# Nanobody variants against a Streptomycetaceae acyl carrier protein

The target was an acyl carrier protein from Streptomycetaceae: MTEQQLTAYLVEFIADILDLPPGEVGTDVPLEYLGVDSATALVLVTCLSEYLRREVRPVEVFDHPSVQELAEHLAGPVSEGAGAA

The starting nanobody, numbered sequentially along its chain: EVQLQASGGGFVQPGGSLRLSCAASGSTLGFLSMGWFRQAPGKEREFVSAISLLTGRRSYYADSVKGRFTISRDNSKNTVYLQMNSLRAEDTATYYCAPASPVTLEPVYDYWGQGTQVTVSS

Folding the sequences together gives this model.
């Protein structure tokens, strides 16, 4: 999956869940600011795991809390993400 | 493995109606945006319709089918539907369902399952 494909997926998810036009989903703001609460974030993790056909853990969303950051993280493994905490 | 099964095709006269169903094993379709695609003999596979994930708030249609076809989903049955009304000869094709990006209208993965044949002829 490319970062661009993942960005599109995340925008669609947020737009659908929050009933927003996709163009109103800011990709550089925290998901929490967009209205994504922790219950919704867990639904996102489940949907991402199915979309990517691999396990996505909740910590990956919490550590990368914007569409842009999360898409960049999911597009490829980065050792810096694992070690930055 | 994921197995996608399109069904509900058949022989129908012009102006007729059919409802296609897409069911899956090994996957929960409600977590995916889903699309319908079709391919006539000797032609490239083309996009027909897509529905957004979860409750399916957003639906997308190729211009050639807009107003005649309706996509829907029933997540309790793990199934996506395509209601085809006012069918025309040019709708004759094998129809496939697959996970699709509603932004690009492209399939996400290159697996299609078996299609279902729709033949519209007098």
């Amino acid at each position: 999956m490319t970062e661009q494909q993942l960005t599109a997926y995340l925008v669609e998810f947020i737009a659908d869940i929050l009933d927003l036009p996709p163009g109103e989903v800011g990709t550089d703001v925290p998901l929490e600011y967009l209205g994504v609460d922790s219950a919704t974030a867990l639904v996102l993790v489940t949907c991402l795991s199915e979309y990517l056909r691999r396990e996505v853990r909740p910590v990956e969303v919490f550590d990368h809390p914007s569409v842009q950051e999360l898409a960049e993280h999911l597009a490829g493994p980065v050792s810096e993400g694992a070690g930055a905490a | 493995e994921v197995q996608l099964q399109a069904s509900g095709g058949g022989f129908v006269q012009p102006g007729g109606s059919l409802r296609l169903s897409c069911a899956a094993s090994g996957s929960t379709l409600g977590f995916l945006s889903m699309g319908w695609f079709r391919q006539a003999p000797g032609k490239e596979r083309e996009f027909v319709s897509a529905i957004s994930l979860l409750t399916g708030r957003r639906s997308y249609y190729a211009d050639s089918v807009k107003g005649r076809f309706t996509i829907s989903r029933d997540n309790s049955k793990n199934t996506v539907y395509l209601q085809m009304n006012s069918l025309r000869a040019e709708d004759t094709a094998t129809y496939y369902c697959a996970p699709a990006s509603p932004v690009t209208l492209e399939p996400v993965y290159d697996y299609w399952g078996q299609g279902t044949q729709v033949t519209v002829s007098s």

All structures and outcomes here were computed, and none has been tested by experiment.

## CDR2 and the loops on either side

The first variant paired L54A in CDR2 with V108L in CDR3 and was predicted to reduce affinity. In the starting design, our first baseline, L54 lay against target F13 and I17, and V108 against target Y51. The variant could not be placed reliably on the target. Alanine may have left that hydrophobic patch uncovered, though the two effects could not be separated.

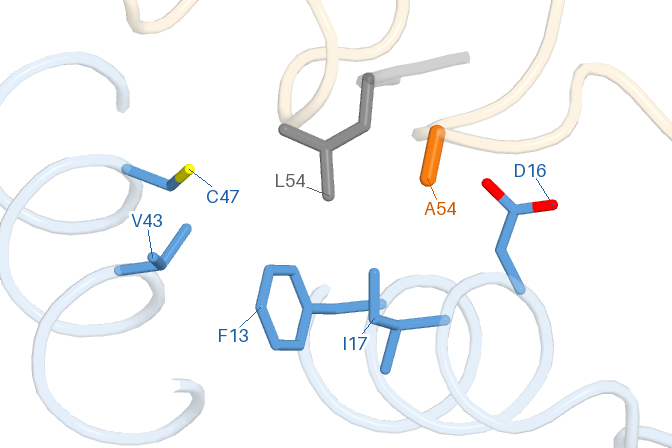
L54A beside target F13 and I17, with the old side chain gray, the new one orange and target residues blue. In every panel, a dashed line is a polar contact in that particular model; only those that persist from model to model count as bonds in the text.

Following S27V and R58G, the nanobody was expected to bind less tightly. S27 had hydrogen-bonded to target E50, while R58 had bonded to the backbone of target L20 and leaned on neighboring P22. No convincing complex emerged. Neither replacement offers a side-chain hydrogen bond, so either loss could have mattered.

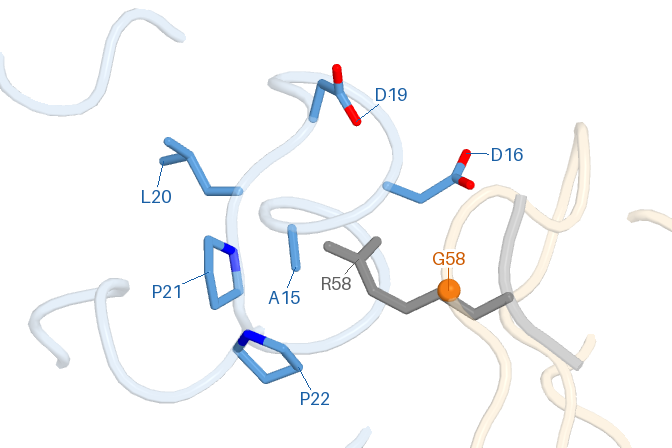
R58G near target D19, L20 and P22.

Once L53N was made, the modelled interaction was weakened. L53 had nestled against target Y9, F13 and D16, and with asparagine the binding geometry became uncertain. The two side chains are similar in size, which suggested that the trouble lay in offering a polar amide to a largely aromatic surface.

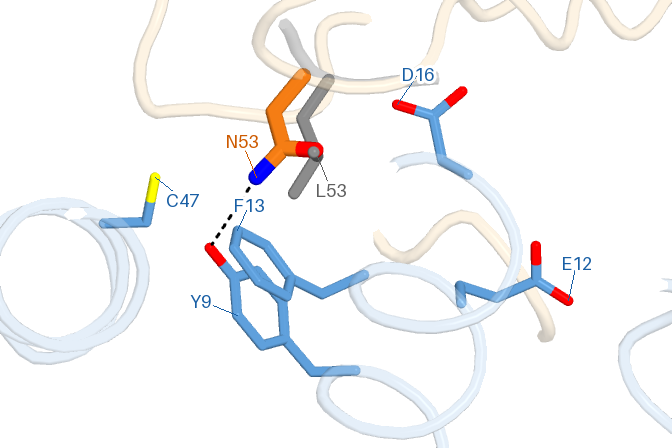
L53N among target Y9, F13 and D16.

Next came L53K with V108E, which tended to worsen predicted binding. Both put charges where aliphatic side chains had met target rings: Y9 and F13 for binder position 53, Y51 for position 108. No dependable arrangement was found. Lysine might seem suited to the target's nearby E12 and D16, but any such attraction was apparently not enough.

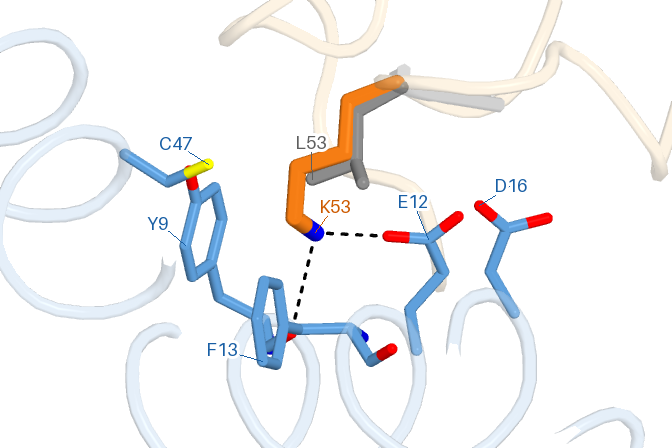
L53K with target Y9, E12, F13 and D16.

## CDR3, CDR1 and the edges of the site

The complex bearing P102I and V108L was likely no tighter or looser than the baseline. I102 kept proline's contact with target E12 and added a backbone hydrogen bond to it, and binder S101 gained a bond to the same glutamate. L108, however, only grazed target Y51. Gain and loss may have cancelled, and neither swap was kept.

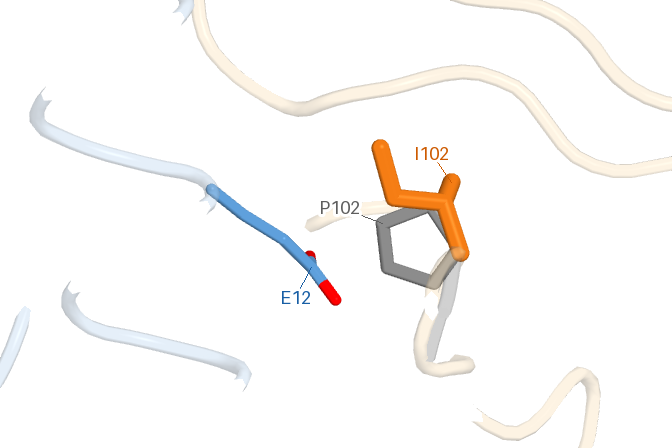
P102I next to target E12.

S27Q with L32D was computed to lower affinity. S27 had bonded to target E50, and L32 had rested on target E50 and Y51. The variant's contacts could not be trusted, but aspartate would plausibly trade a nonpolar contact for repulsion from the glutamate. The longer side chain at position 27 could also have contributed.

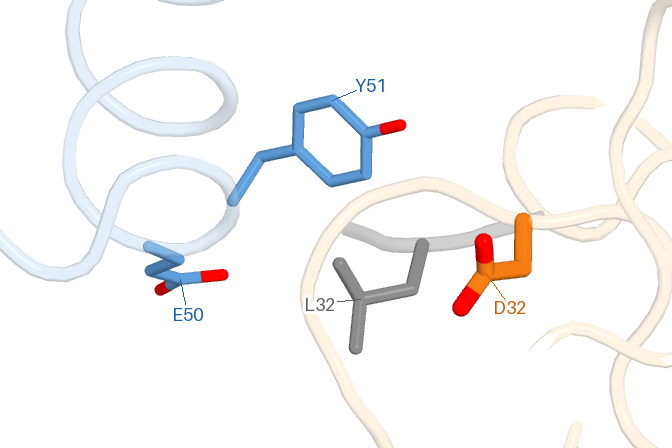
L32D beside target E50 and Y51.

After R58D and Y109V, the nanobody was predicted to hold the target less tightly. Both original residues had bonded to the target's main chain, R58 at L20 and Y109 at Y51, and the tyrosine had also lain against target R53. No clear binding mode remained. The shorter replacements probably lacked the reach, and D58 would also have brought negative charge near target D19.

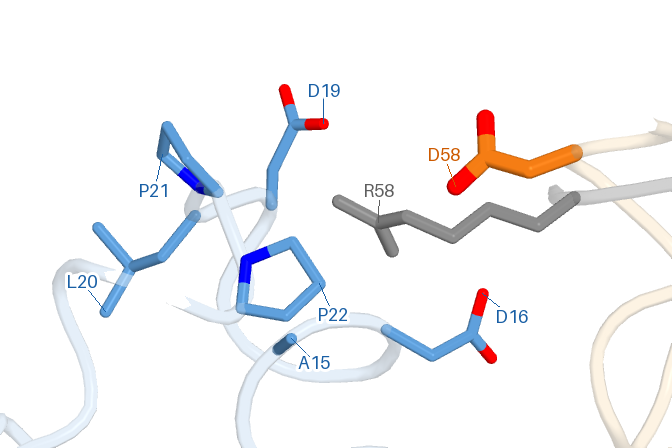
R58D near target D16, D19 and L20.

With S33K in place, the modelled interaction was about as strong as before. S33 had only brushed target E12, whereas lysine formed a salt bridge with it. An ion pair has to pay for displacing water and ordering a flexible side chain, which may explain why this one bought nothing. Serine stayed.

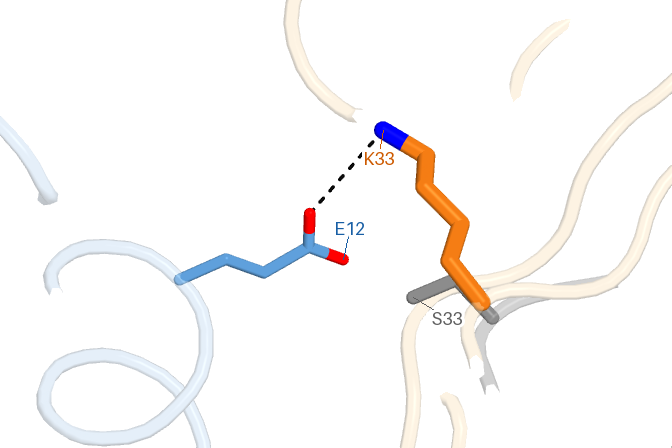
S33K next to target E12.

Then came T28K, which tended to leave predicted binding alone. Threonine and lysine alike made only glancing contact with target E50, so the added charge apparently found no firm partner. Binder L54 picked up a contact with target V43, without evident benefit, and the baseline was unchanged.

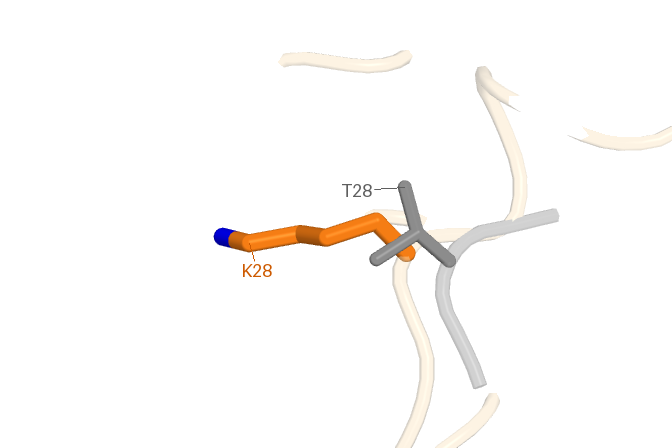
T28K, with no target residue close enough to be drawn.

The complex carrying Y109T alone was likely looser than the baseline. The swap removed the ring that had lain against target R53, at a position that had bonded to the backbone of target Y51, and the nanobody's placement became doubtful. As with the earlier valine, a short, branched side chain seemed unable to span the gap.

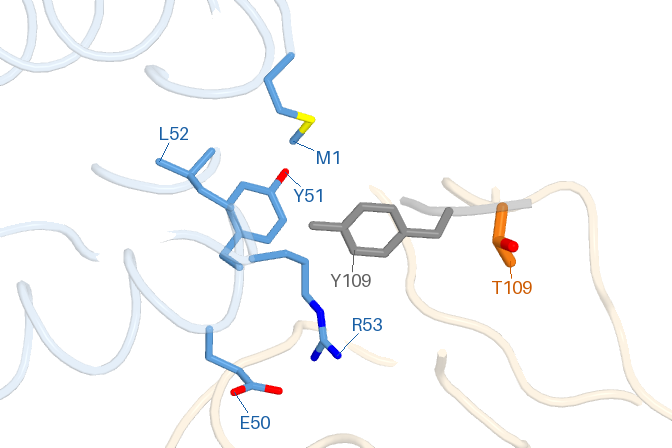
Y109T near target M1, Y51 and R53.

## Around target D16 and Y51

For S52H with L53Y, the prediction was reduced affinity. S52 had hydrogen-bonded to target D16, with L53 fitted alongside against target Y9 and F13. Two adjacent rings may have overfilled this space, although there was no reliable structure to show a clash or to single out either swap.

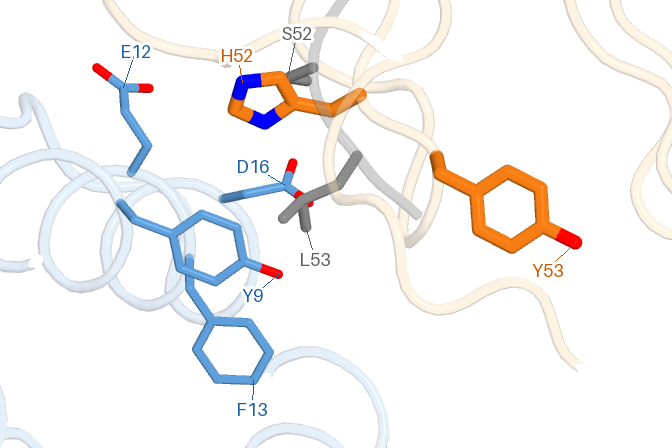
S52H and L53Y among target Y9, F13 and D16.

Following V108E alone, the nanobody was expected to bind more tightly, and this became the baseline. Glutamate still lay against target Y51 and now hydrogen-bonded to it too, a sensible match for a residue with both a ring and a hydroxyl. Elsewhere, binder R58 exchanged its bond to target L20 for a salt bridge with target E12, while L54 gained contact with target D16 and P102 with target A8. In hindsight, lysine was the probable liability in the L53K and V108E pair.

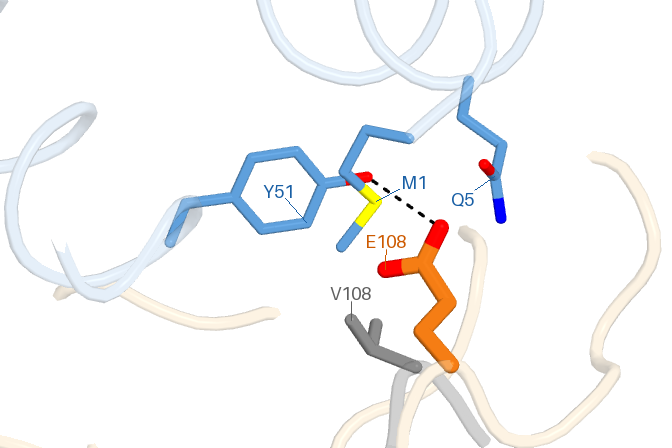
V108E with target M1, Q5 and Y51.

Once T55V and Y109Q were made, the modelled interaction was severely undermined. T55 had bonded to target D16 through both backbone and side chain, and Y109 had touched target M1 and R53 while bonding to the backbone of target Y51. The variant had no credible docking geometry. Valine mimics threonine's shape but lacks its hydroxyl, a plausible cost beside a carboxylate, though losing the tyrosine may have mattered as much.

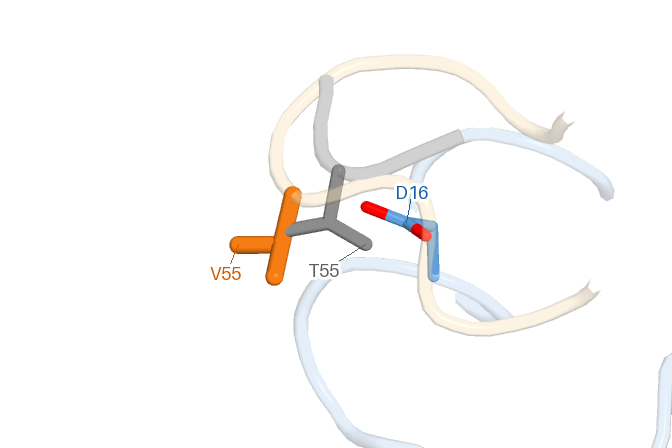
T55V next to target D16.

The next pair was F31Y and Y109R, which tended to improve predicted binding, and both were carried forward. Y31 reproduced phenylalanine's contacts with target T46, C47 and E50, along with its backbone hydrogen bond to target Y9. R109 still reached target M1 and the backbone of target Y51, but no longer touched target R53. Arginine's length may let it stand in for tyrosine, yet these contacts did not explain the gain.

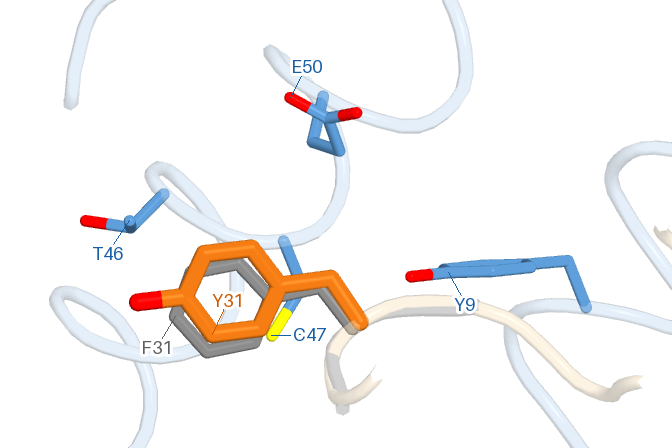
F31Y among target Y9, T46, C47 and E50.

The complex bearing R57S and R109Q was likely far looser than this baseline. R57 had stretched across target D16 and D19, forming a salt bridge with the latter. Serine still bonded to target D16 but lost D19, and Q109 made no lasting contact. Binder L53 and L54 also lost touch with target E12 and D16, respectively. Removing two positive charges against an acidic target may have added to the damage.

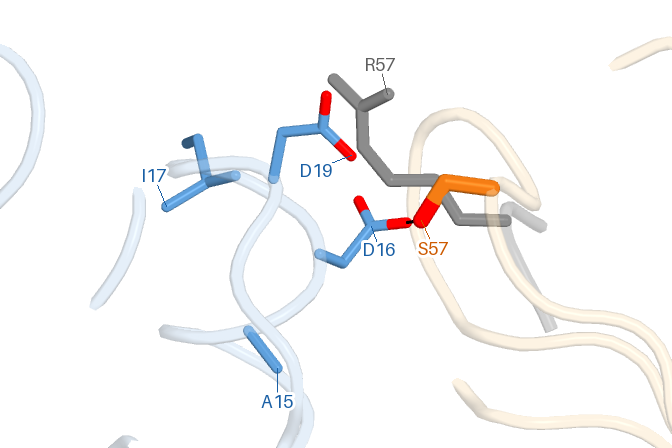
R57S near target D16, I17 and D19.

L53I with E108Q was computed to reduce affinity sharply. Isoleucine kept leucine's contacts with target F13 and D16 but lost those with target Y9 and E12, perhaps because it branches closer to the backbone. Q108 stayed against target Y51 without the hydrogen bond. Each seemingly conservative swap thus removed something specific, and either could have dominated.

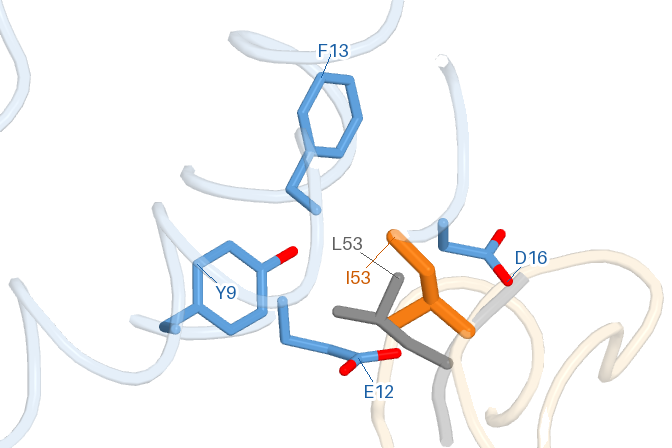
L53I with target Y9, E12, F13 and D16.

## Along the target helix from A8 to D16

Following L29P and P102V, the nanobody was predicted to bind more tightly, and both swaps joined the baseline. V102 gave up proline's contact with target A8 but stayed on target E12 and added a backbone hydrogen bond to it. Isoleucine had made that bond too, presumably through the amide hydrogen that proline lacks. P29 only skimmed target E50, where leucine had made no stable contact.

The whole nanobody also shifted. G30 took over from Y31 in bonding to target Y9, Y31 met target Y51, and L32 met target Y9, while S27 and T28 lost their bonds to target E50. The benefit could have come from either swap or from this rearrangement.

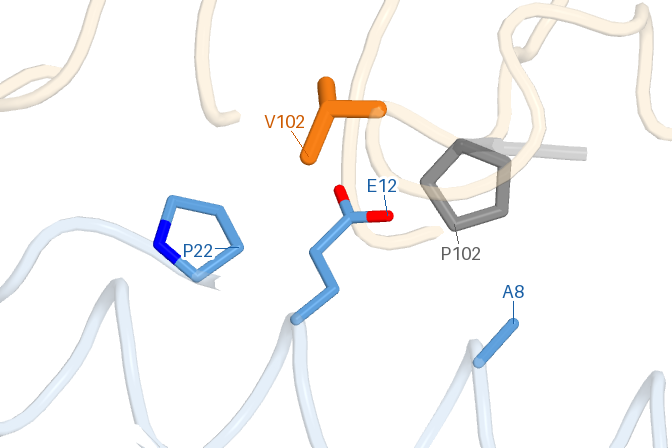
P102V near target A8 and E12.

Once R58N and S101N were made, the modelled binding strength was preserved, and neither was adopted. In the baseline, R58 lay along target D16, D19 and L20, with a salt bridge to D19 and a bond to the L20 backbone. N58 instead hydrogen-bonded to both aspartates, and binder R57 took up the salt bridge. N101 bonded to target E12 and the backbone of target A8, which serine had scarcely reached, while binder Y60 lost target P22. These exchanges seemed to balance.

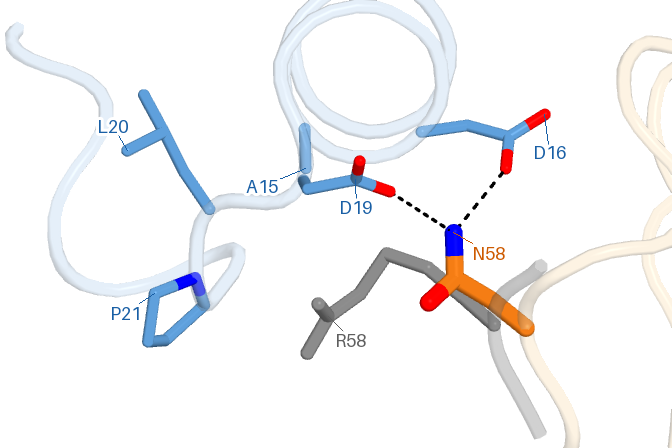
R58N beside target D16, D19 and L20.

Then there was S52N, which tended to worsen predicted binding. Asparagine retained serine's hydrogen bond to target D16 and added packing against it, so the contacts offered no clear reason. One possibility, consistent with the earlier histidine variant, was that this position had comfortable room only for a small side chain.

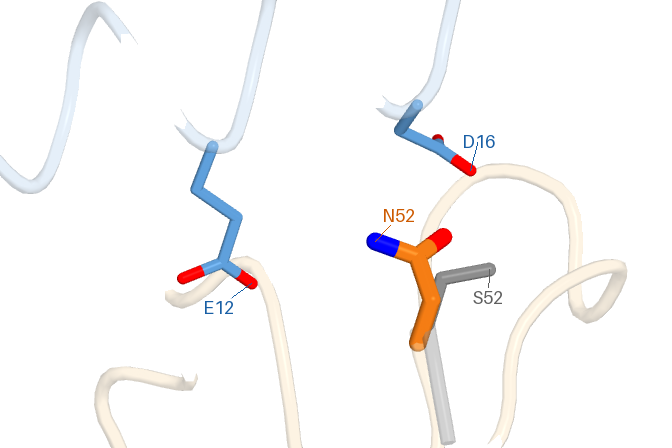
S52N next to target E12 and D16.

## What the target wants from a binder

The best design carried L29P, F31Y, P102V, V108E and Y109R. It was predicted to bind far better than the starting nanobody, with a confidently modelled interface.

Its sequence: EVQLQASGGGFVQPGGSLRLSCAASGSTPGYLSMGWFRQAPGKEREFVSAISLLTGRRSYYADSVKGRFTISRDNSKNTVYLQMNSLRAEDTATYYCAPASVVTLEPERDYWGQGTQVTVSS

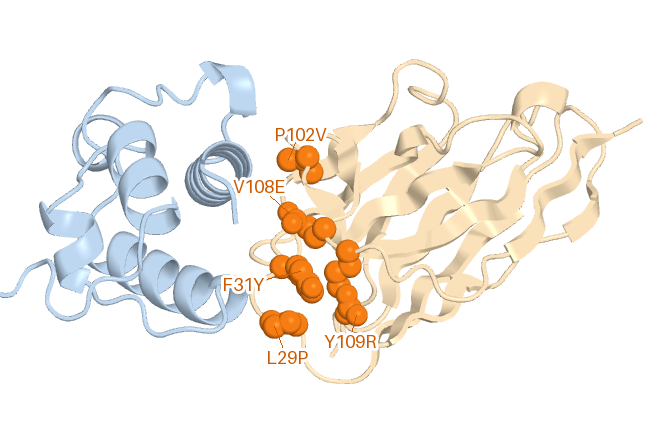
The final complex, with the target pale blue, the binder pale orange and side chains that differ from the start as orange spheres.

The predictions favored nonpolar cover for target Y9, F13 and I17, supplied in the final complex by binder L32 and L54. They also favored keeping leucine at binder position 53, where every variant carrying a replacement fared worse, although only asparagine was tested alone.

Around target D16, they favored the small hydroxyl side chains of S52 and T55, with R57 and R58 reaching toward the target's backbone and D19. In CDR3, V102 and V103 covered target E12, and V102 offered it a backbone hydrogen bond. Glutamate at 108, touching and bonding to target Y51, was the only improvement traced to a single swap. Position 109 did best with tyrosine or arginine, though it was not among the final design's main contacts.

The predictions argued against shortening position 109 or enlarging position 52. Less directly, through paired swaps, they discouraged trimming L54 or R57, removing the T55 hydroxyl, and placing aspartate at 32 or 58. Lysine at 28 or 33 brought no expected gain despite the target's acidity, so fit and well-placed hydrogen bonds appeared to count for more than extra positive charge.